User: The target is FeoA, a ferrous iron uptake component from Cyclobacteriaceae: MTADQLKISHSAIIEDLIDSPLKVNLMELGFLPGKKITLQFKAPSNGPLAFLIENTLLALRKQEAALLQVKIIS

The starting antibody Fv is: VH: QVQLQESGPGLVKPSQTLSLTCSFSGFSRGIASATGGWIRQPSGKGLEWLAHIEWNDEKYYNPSLKSRLTISKDTSKNQVSLKITSVTAADTAVYFCAHEQLGLGAIGYWGQGTLVTVSS VL: DIQMTQSTSSLSASVGDRVTITCRASQSVSFFLNWYQQKPGKAVKLLIYYASKLGSGVPSRFSGSGSGTDYTLTISSLQQEDFATYFCQQVYTSSTTFGQGTKLEIK

Predicted starting complex, target first:
Amino acid sequence: MTADQLKISHSAIIEDLIDSPLKVNLMELGFLPGKKITLQFKAPSNGPLAFLIENTLLALRKQEAALLQVKIIS
Amino acid sequence: QVQLQESGPGLVKPSQTLSLTCSFSGFSRGIASATGGWIRQPSGKGLEWLAHIEWNDEKYYNPSLKSRLTISKDTSKNQVSLKITSVTAADTAVYFCAHEQLGLGAIGYWGQGTLVTVSS
Amino acid sequence: DIQMTQSTSSLSASVGDRVTITCRASQSVSFFLNWYQQKPGKAVKLLIYYASKLGSGVPSRFSGSGSGTDYTLTISSLQQEDFATYFCQQVYTSSTTFGQGTKLEIK
Repeated sequence: MTADQLKISHSAIIEDLIDSPLKVNLMELGFLPGKKITLQFKAPSNGPLAFLIENTLLALRKQEAALLQVKIIS
Repeated sequence: QVQLQESGPGLVKPSQTLSLTCSFSGFSRGIASATGGWIRQPSGKGLEWLAHIEWNDEKYYNPSLKSRLTISKDTSKNQVSLKITSVTAADTAVYFCAHEQLGLGAIGYWGQGTLVTVSS
Repeated sequence: DIQMTQSTSSLSASVGDRVTITCRASQSVSFFLNWYQQKPGKAVKLLIYYASKLGSGVPSRFSGSGSGTDYTLTISSLQQEDFATYFCQQVYTSSTTFGQGTKLEIK
């Protein structure tokens, strides 16, 4: 599944990044395979999703979060 | 250093189309991995968001103006453009281009703005 | 549309003062709120994003707080260069909106 599909307060491990012009920028922000992310806040529709990763809160739009392949862990 | 530069006509007659272009420089991946946008400020008034265009060419428009707005980008030239059709005096404003970097959820960089006057 | 209201349009203060500027949303924006500084003839500058995070190069005397519908920008010790107009912005919906602005003037 992709990170845009997480429910609020649920966590996942990043398995891979979908190839895109954003891939390097996402990796530079710390979205790397093996890292845990937690969805803290979610705006409606295609609004932003706020992820906690490595104690940093980062906002991704739905289409940006959809570039992260994840495995749910809680 | 990063720089955003607006280019516009200065003066436009009512009922004509207003065309604006913003050139982006100093960003490591240009506009290919960023969201570009436009905001305006009529004299003595607040800021009004007009449109933005995402990395994947998804476009979003202010609903009250949507029928008159067209946003586009040229990634090879690192440019974002806006057209506003059928202008009136209410479209007189300073127009700012905007750059939102990935993960920020905010406009990290603004241009200095360009004044466009709609005058009969 | 989410309406953003800055109830104070103009605020007078002196250098060294602690200043608080408020912003109210017509519905909860869940911390998807930013603050900007505007001076005449200058590019608008990002101060605070995600309600409380400092923008790049922003002095630590600036801070943001709030939740739900009510948000504040605080300047802990006002400096001469801080006299400007301050805008909040919600980014909770794709149709982002700004507050009307609060002009901070020398008393």

What is the site like?

Model: VH meets a helical patch around target Leu22 and Asn25, plus loop residue Arg61. VL covers strands bearing target Phe41, Ala50 and Leu57. Numbering is sequential along each chain, and residues without a VH or VL label are the target's. All structures and binding effects here are computed, not measured. Each design is compared with the reference, the best so far.

User: What's VL Tyr92Glu likely to do to binding?

Model: Likely diminish it. Glutamate still touches Ala43 and Pro44, but a charge probably suits this nonpolar spot less than a ring does.

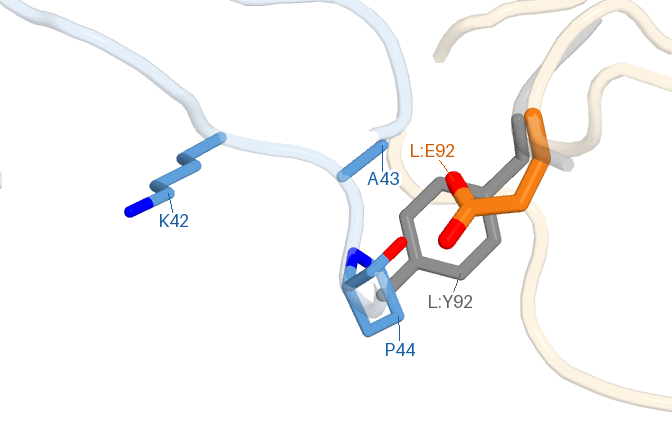
VL Tyr92Glu beside Lys42, Ala43 and Pro44, with the old side chain gray, the new orange and target residues blue. Only one of the repeated predictions is pictured each time, with dashes for its possible hydrogen bonds; the text goes by what most predictions agree on, which may be fewer bonds.

User: Is the VH Gly103Glu/VL Phe32Met/VL Lys53Val variant a stronger binder?

Model: No, it's predicted to be far weaker. In the reference, the glycine makes a backbone hydrogen bond to Ala59, the phenylalanine lies against Phe41, Ala43, Pro48 and Ala50, and the lysine grazes Leu57. The variant cannot be placed reliably, so the cause is unclear.

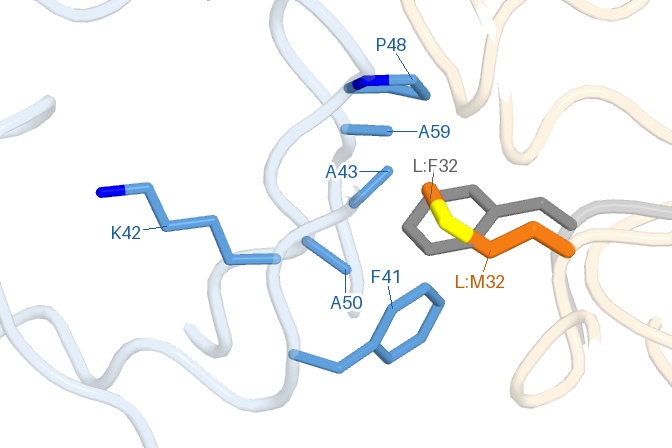
VL Phe32Met near Phe41, Ala43, Pro48 and Ala50.

User: How would you describe the impact of VH Trp55Arg?

Model: Strongly negative, most likely. Tryptophan covers Ser20, Pro21, Leu22 and Leu67. Arginine yields no dependable binding geometry, perhaps because this largely hydrophobic patch accommodates charge poorly.

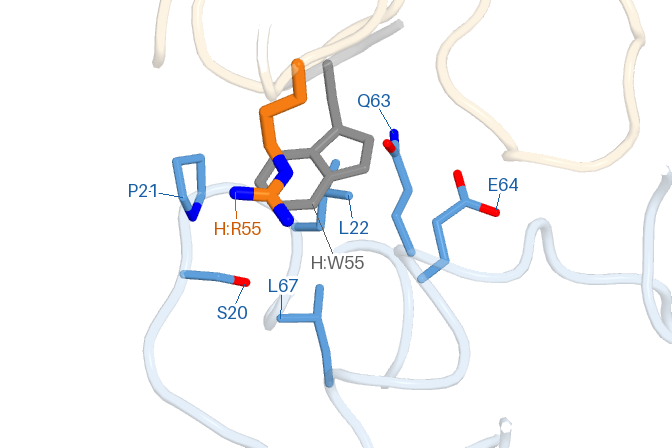
VH Trp55Arg near Ser20, Pro21, Leu22 and Leu67.

User: Does VH Leu102Tyr improve binding?

Model: No, predicted binding is much worse. Leucine nestles among Leu22, Asn25, Leu26, Leu29, Leu60 and Glu64. The variant's placement is uncertain, but tyrosine may be too bulky and polar here.

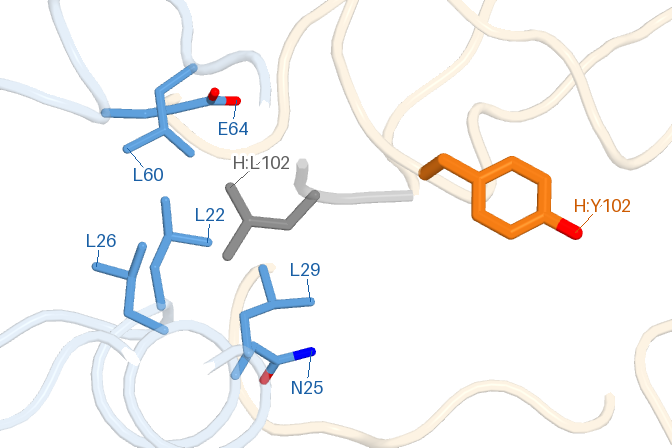
VH Leu102Tyr overlaid on the reference pose, among Leu22, Leu26, Leu29 and Leu60.

User: What's VH Leu102Phe likely to do?

Model: Likely diminish binding. The ring keeps leucine's neighbors, while a hydrogen bond from VH Thr35 to Arg61 disappears and one from VH Glu58 to Gln63 forms. Both aromatics fare worse than leucine, suggesting a shape mismatch.

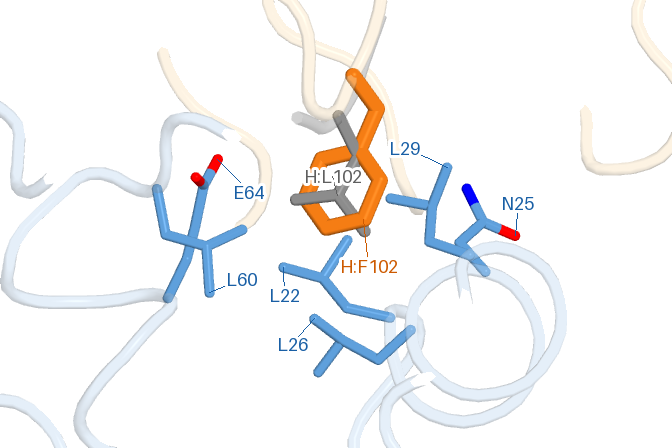
VH Leu102Phe among Leu22, Leu26, Leu29 and Leu60.

User: Is VH Gly103Ala/VL Phe32Ile a stronger binder?

Model: No, it's expected to be weaker. Alanine touches Leu58 but gives up the backbone bond to Ala59. Isoleucine keeps Phe41 and Pro48 but misses Ala43 and Ala50. Either loss could matter.

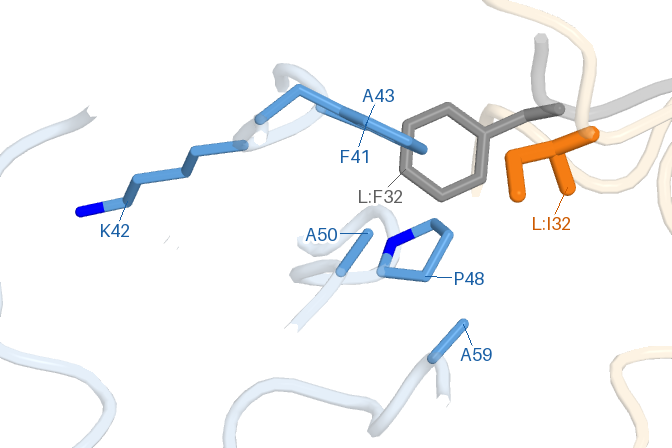
VL Phe32Ile near Phe41, Ala43, Pro48 and Ala50.

User: What is the impact of VH Thr35Gln/VL Phe32Leu?

Model: Negative, most likely. Glutamine loses threonine's hydrogen bond to Arg61 and only brushes Glu64, while leucine covers less of the strands than the ring. Hydrogen bonds to Asn25 also vanish, so the cost may be shared.

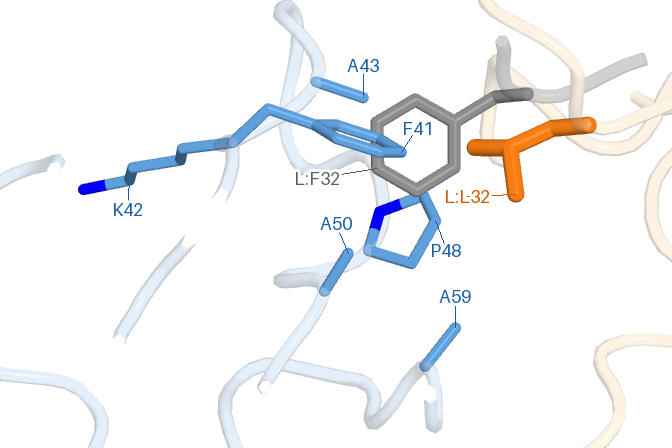
VL Phe32Leu near Phe41, Ala43, Pro48 and Ala50.

User: Does VL Phe31Ile improve binding?

Model: Yes, greatly in the predictions, and this becomes the reference. Either side chain in this CDR-L1 position rests on Phe41. However, VL Tyr50 shifts from Phe41 and Ala50 to Leu58 and Ala59, hydrogen bonding to the latter's backbone. The smaller isoleucine may let VL settle better against that strand.

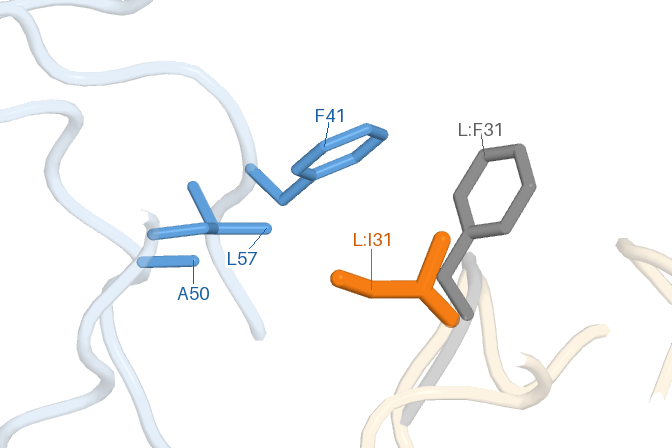
VL Phe31Ile near Phe41, Ala50 and Leu57.

User: What's VH Gly105Leu/VL Phe32Trp likely to do to binding?

Model: Likely enhance it, so both edits join the reference. Where glycine made no lasting contact, leucine reaches from CDR-H3 to Pro48, Ala59, Leu60 and Arg61. Tryptophan keeps phenylalanine's partners and adds Leu49 and Ala59. Both plausibly bury more nonpolar surface.

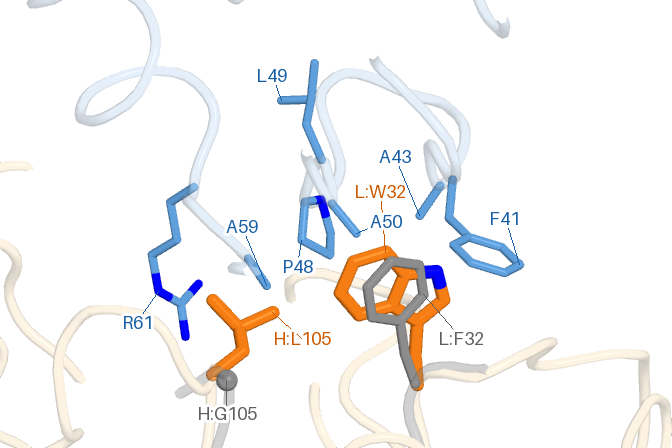
VH Gly105Leu/VL Phe32Trp around Phe41, Pro48, Ala59 and Arg61.

User: Is VH Trp55Phe/VL Ile31Phe/VL Trp32Phe a stronger binder?

Model: No, it's predicted to bind about as well, so the reference stays. VH Phe55 trades Ser20 and Pro21 for Gln63 and Glu64, VL Phe31 still meets Phe41, and VL Phe32 releases Ala43 and Ala59. These contacts don't explain why undoing VL Phe31Ile is tolerated here.

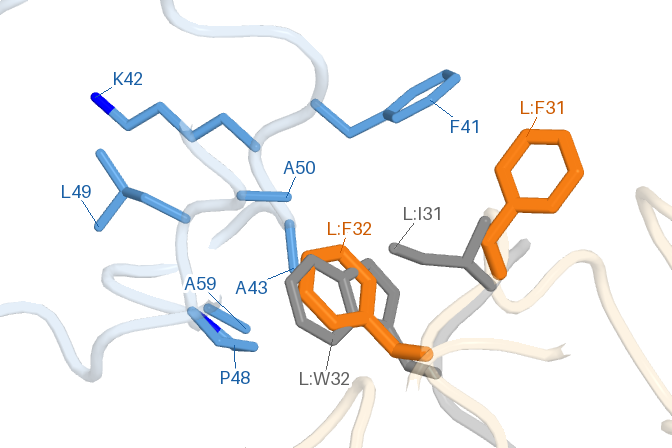
VL Ile31Phe/VL Trp32Phe near Phe41, Pro48, Leu49 and Ala50.

User: How would you describe the impact of VH Ser33Ile/VH Leu105Trp/VL Trp32Leu?

Model: Very negative, most likely. Isoleucine keeps serine's contacts with Pro21 and Leu22, and VH Trp105 adds Gly47, but VL Leu32 holds only Phe41 and Pro48. VH Arg29 also loses its salt bridge to Glu28. Thinner strand coverage or crowding by tryptophan could contribute.

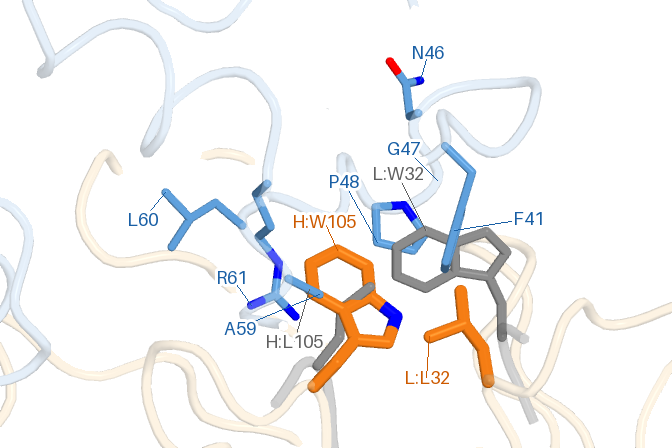
VH Leu105Trp/VL Trp32Leu around Phe41, Gly47, Pro48 and Arg61.

User: Does VH Ser33Thr/VH Leu102Thr improve binding?

Model: No, it's modelled as roughly neutral and isn't kept. VH Thr33 adds a hydrogen bond to Asn25, while VH Thr102 retains only Leu29 and the VH Gly103 backbone bond disappears. The gain may offset the losses.

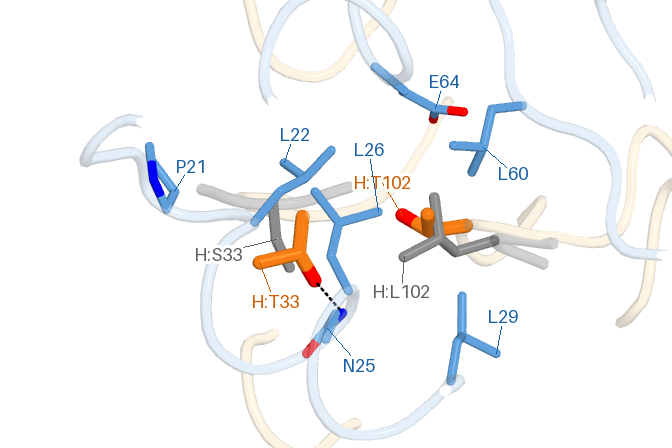
VH Ser33Thr/VH Leu102Thr near Pro21, Leu22, Asn25 and Leu29.

User: What's VH Glu54Asp/VL Trp32Phe/VL Tyr50Leu likely to do?

Model: Likely enhance binding, making this the reference. The shorter aspartate loses a salt bridge to Arg61, and phenylalanine releases Ala43 and Ala59. Leucine lies along Leu57, Leu58 and Ala59 without tyrosine's hydrogen bonds, and VL Lys53 settles against Leu57. An aliphatic side chain may suit that hydrophobic strand, but the contacts don't clearly explain the gain.

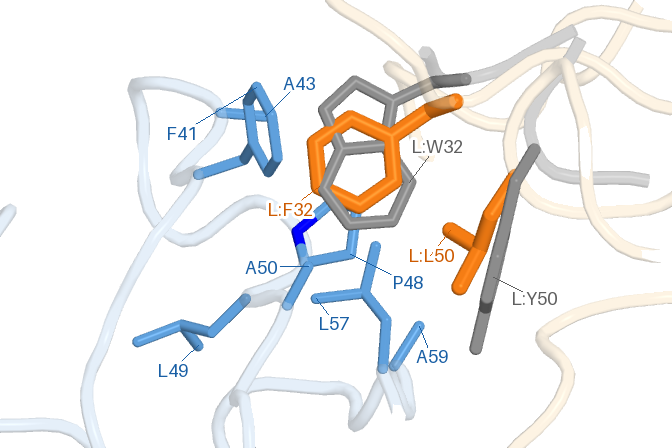
VL Trp32Phe/VL Tyr50Leu near Phe41, Pro48, Leu57 and Ala59.

User: Is VH Leu105Gly/VL Leu50Tyr a stronger binder?

Model: No, it's computed to be much weaker. Glycine abandons Pro48, Ala59 and Arg61, and tyrosine keeps Ala59 but not Leu57 or Leu58. This suggests that packing by one or both leucines matters considerably.

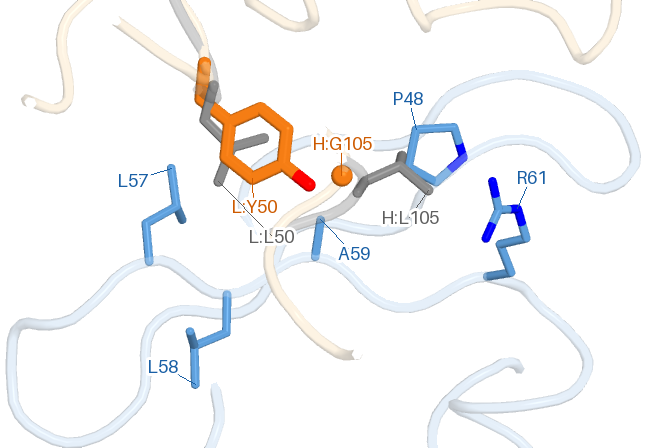
VH Leu105Gly/VL Leu50Tyr around Pro48, Leu57, Ala59 and Arg61.

User: What is the impact of VH Ile31Thr/VH Leu105Ile/VL Ile31Phe?

Model: Negative, most likely. VH position 31 has no persistent contact either way, VH Ile105 adds Leu60, and VL Phe31 stays on Phe41. VH Arg29 loses its hydrogen bond to Asn25. The earlier single edit makes the phenylalanine a suspect, though it isn't isolated here.

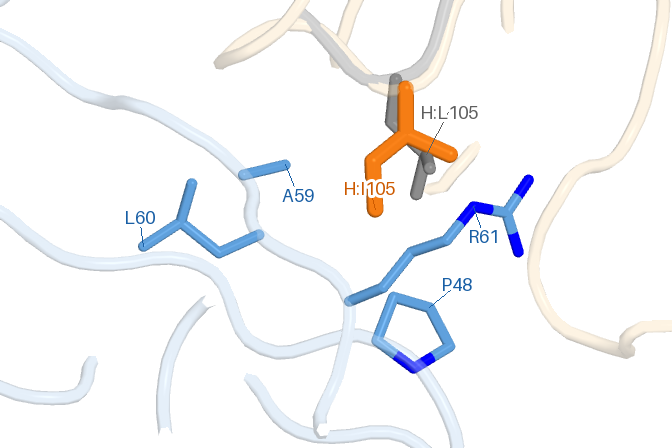
VH Leu105Ile beside Pro48, Ala59, Leu60 and Arg61.

User: Does VH His52Tyr/VH Gly103Tyr improve binding?

Model: No, it's predicted to make binding worse. VH position 52 only skims Arg61 before and after. VH Tyr103 keeps the backbone bond and adds Leu29 and Leu58, but VL Leu50 loses Leu58 and VH Leu102 loses Asn25. The ring may displace its neighbors.

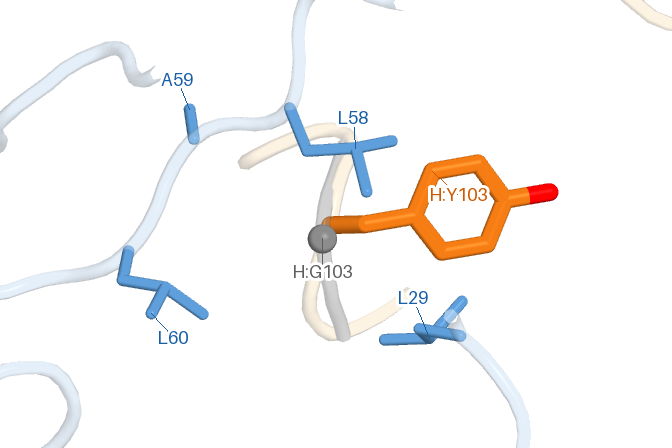
VH Gly103Tyr near Leu29, Leu58, Ala59 and Leu60.

User: What's VH Tyr60Asn/VL Val91Asp likely to do to binding?

Model: Likely nothing much, so the reference stands. Asparagine drops a faint contact with Gln63. Where valine grazed Pro48, aspartate forms a salt bridge with Arg61, but VH Leu105 loses Ala59. The cost of stripping water from the new charge may also offset the bridge.

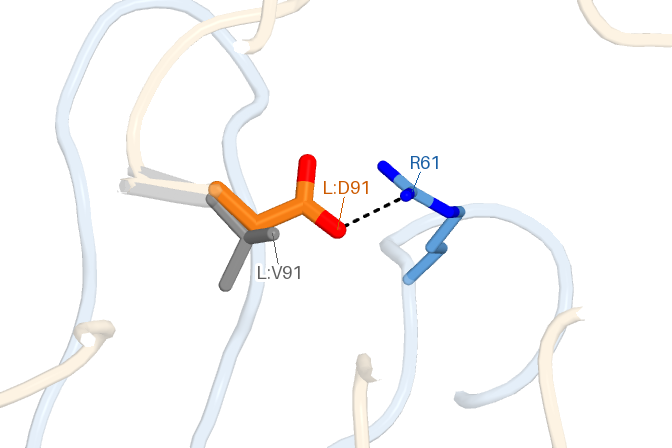
VL Val91Asp beside Arg61.

User: Is VL Ile31Phe/VL Leu50Tyr a stronger binder?

Model: No, it's expected to be weaker. Phenylalanine still meets Phe41, while tyrosine sits on Phe41, Ala50 and Leu57, leaving Leu58 and Ala59. This restores their starting arrangement, which seems to fit the strands less well.

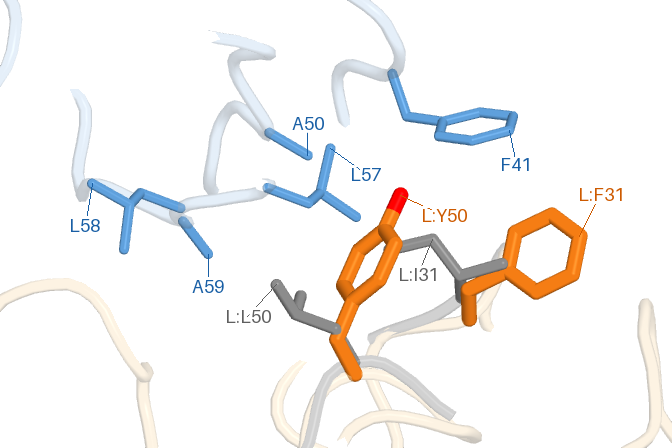
VL Ile31Phe/VL Leu50Tyr near Phe41, Ala50, Leu57 and Ala59.

User: Which design is best overall?

Model: VH Glu54Asp/VH Gly105Leu/VL Phe31Ile/VL Tyr50Leu, which has a confidently modelled interface and is predicted to bind far better than the start: VH: QVQLQESGPGLVKPSQTLSLTCSFSGFSRGIASATGGWIRQPSGKGLEWLAHIDWNDEKYYNPSLKSRLTISKDTSKNQVSLKITSVTAADTAVYFCAHEQLGLLAIGYWGQGTLVTVSS VL: DIQMTQSTSSLSASVGDRVTITCRASQSVSIFLNWYQQKPGKAVKLLIYLASKLGSGVPSRFSGSGSGTDYTLTISSLQQEDFATYFCQQVYTSSTTFGQGTKLEIK

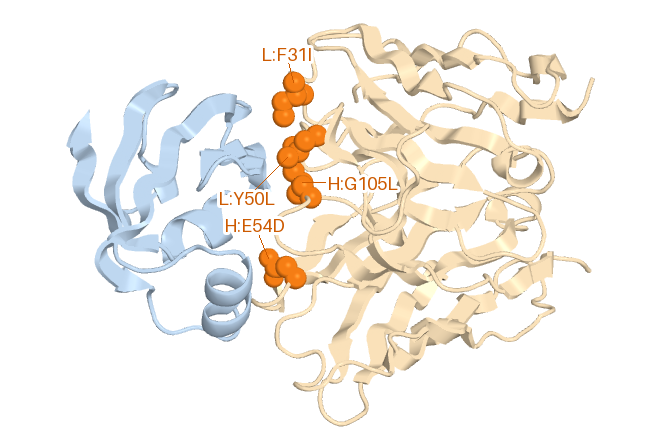
The whole final complex, with the target pale blue, the binder pale orange and side chains that differ from the start as orange spheres.

User: What does this target want from a binder?

Model: The predictions favor well-fitted hydrophobic side chains. On the strands, that means VL Ile31 against Phe41, an aromatic at VL 32 over Pro48, VL Leu50 along Leu57 to Ala59, and VH Leu105 between Pro48 and Arg61. Of these, only the isoleucine's benefit is seen in isolation.

They also favor an aromatic at VH 55 over Leu22 and Leu67, leucine at VH 102 near Leu26 and Leu29, and glycine at VH 103, bonded to the Ala59 backbone. VH Arg29 and VH Glu100 supply salt bridges to Glu28 and Arg61, though another bridge to Arg61 brings no evident gain.

They argue against arginine at VH 55, glutamate at VL 92 and aromatic rings at VH 102. Designs that replace VH Gly103 or remove the ring at VL 32 also fare worse, though always alongside other edits.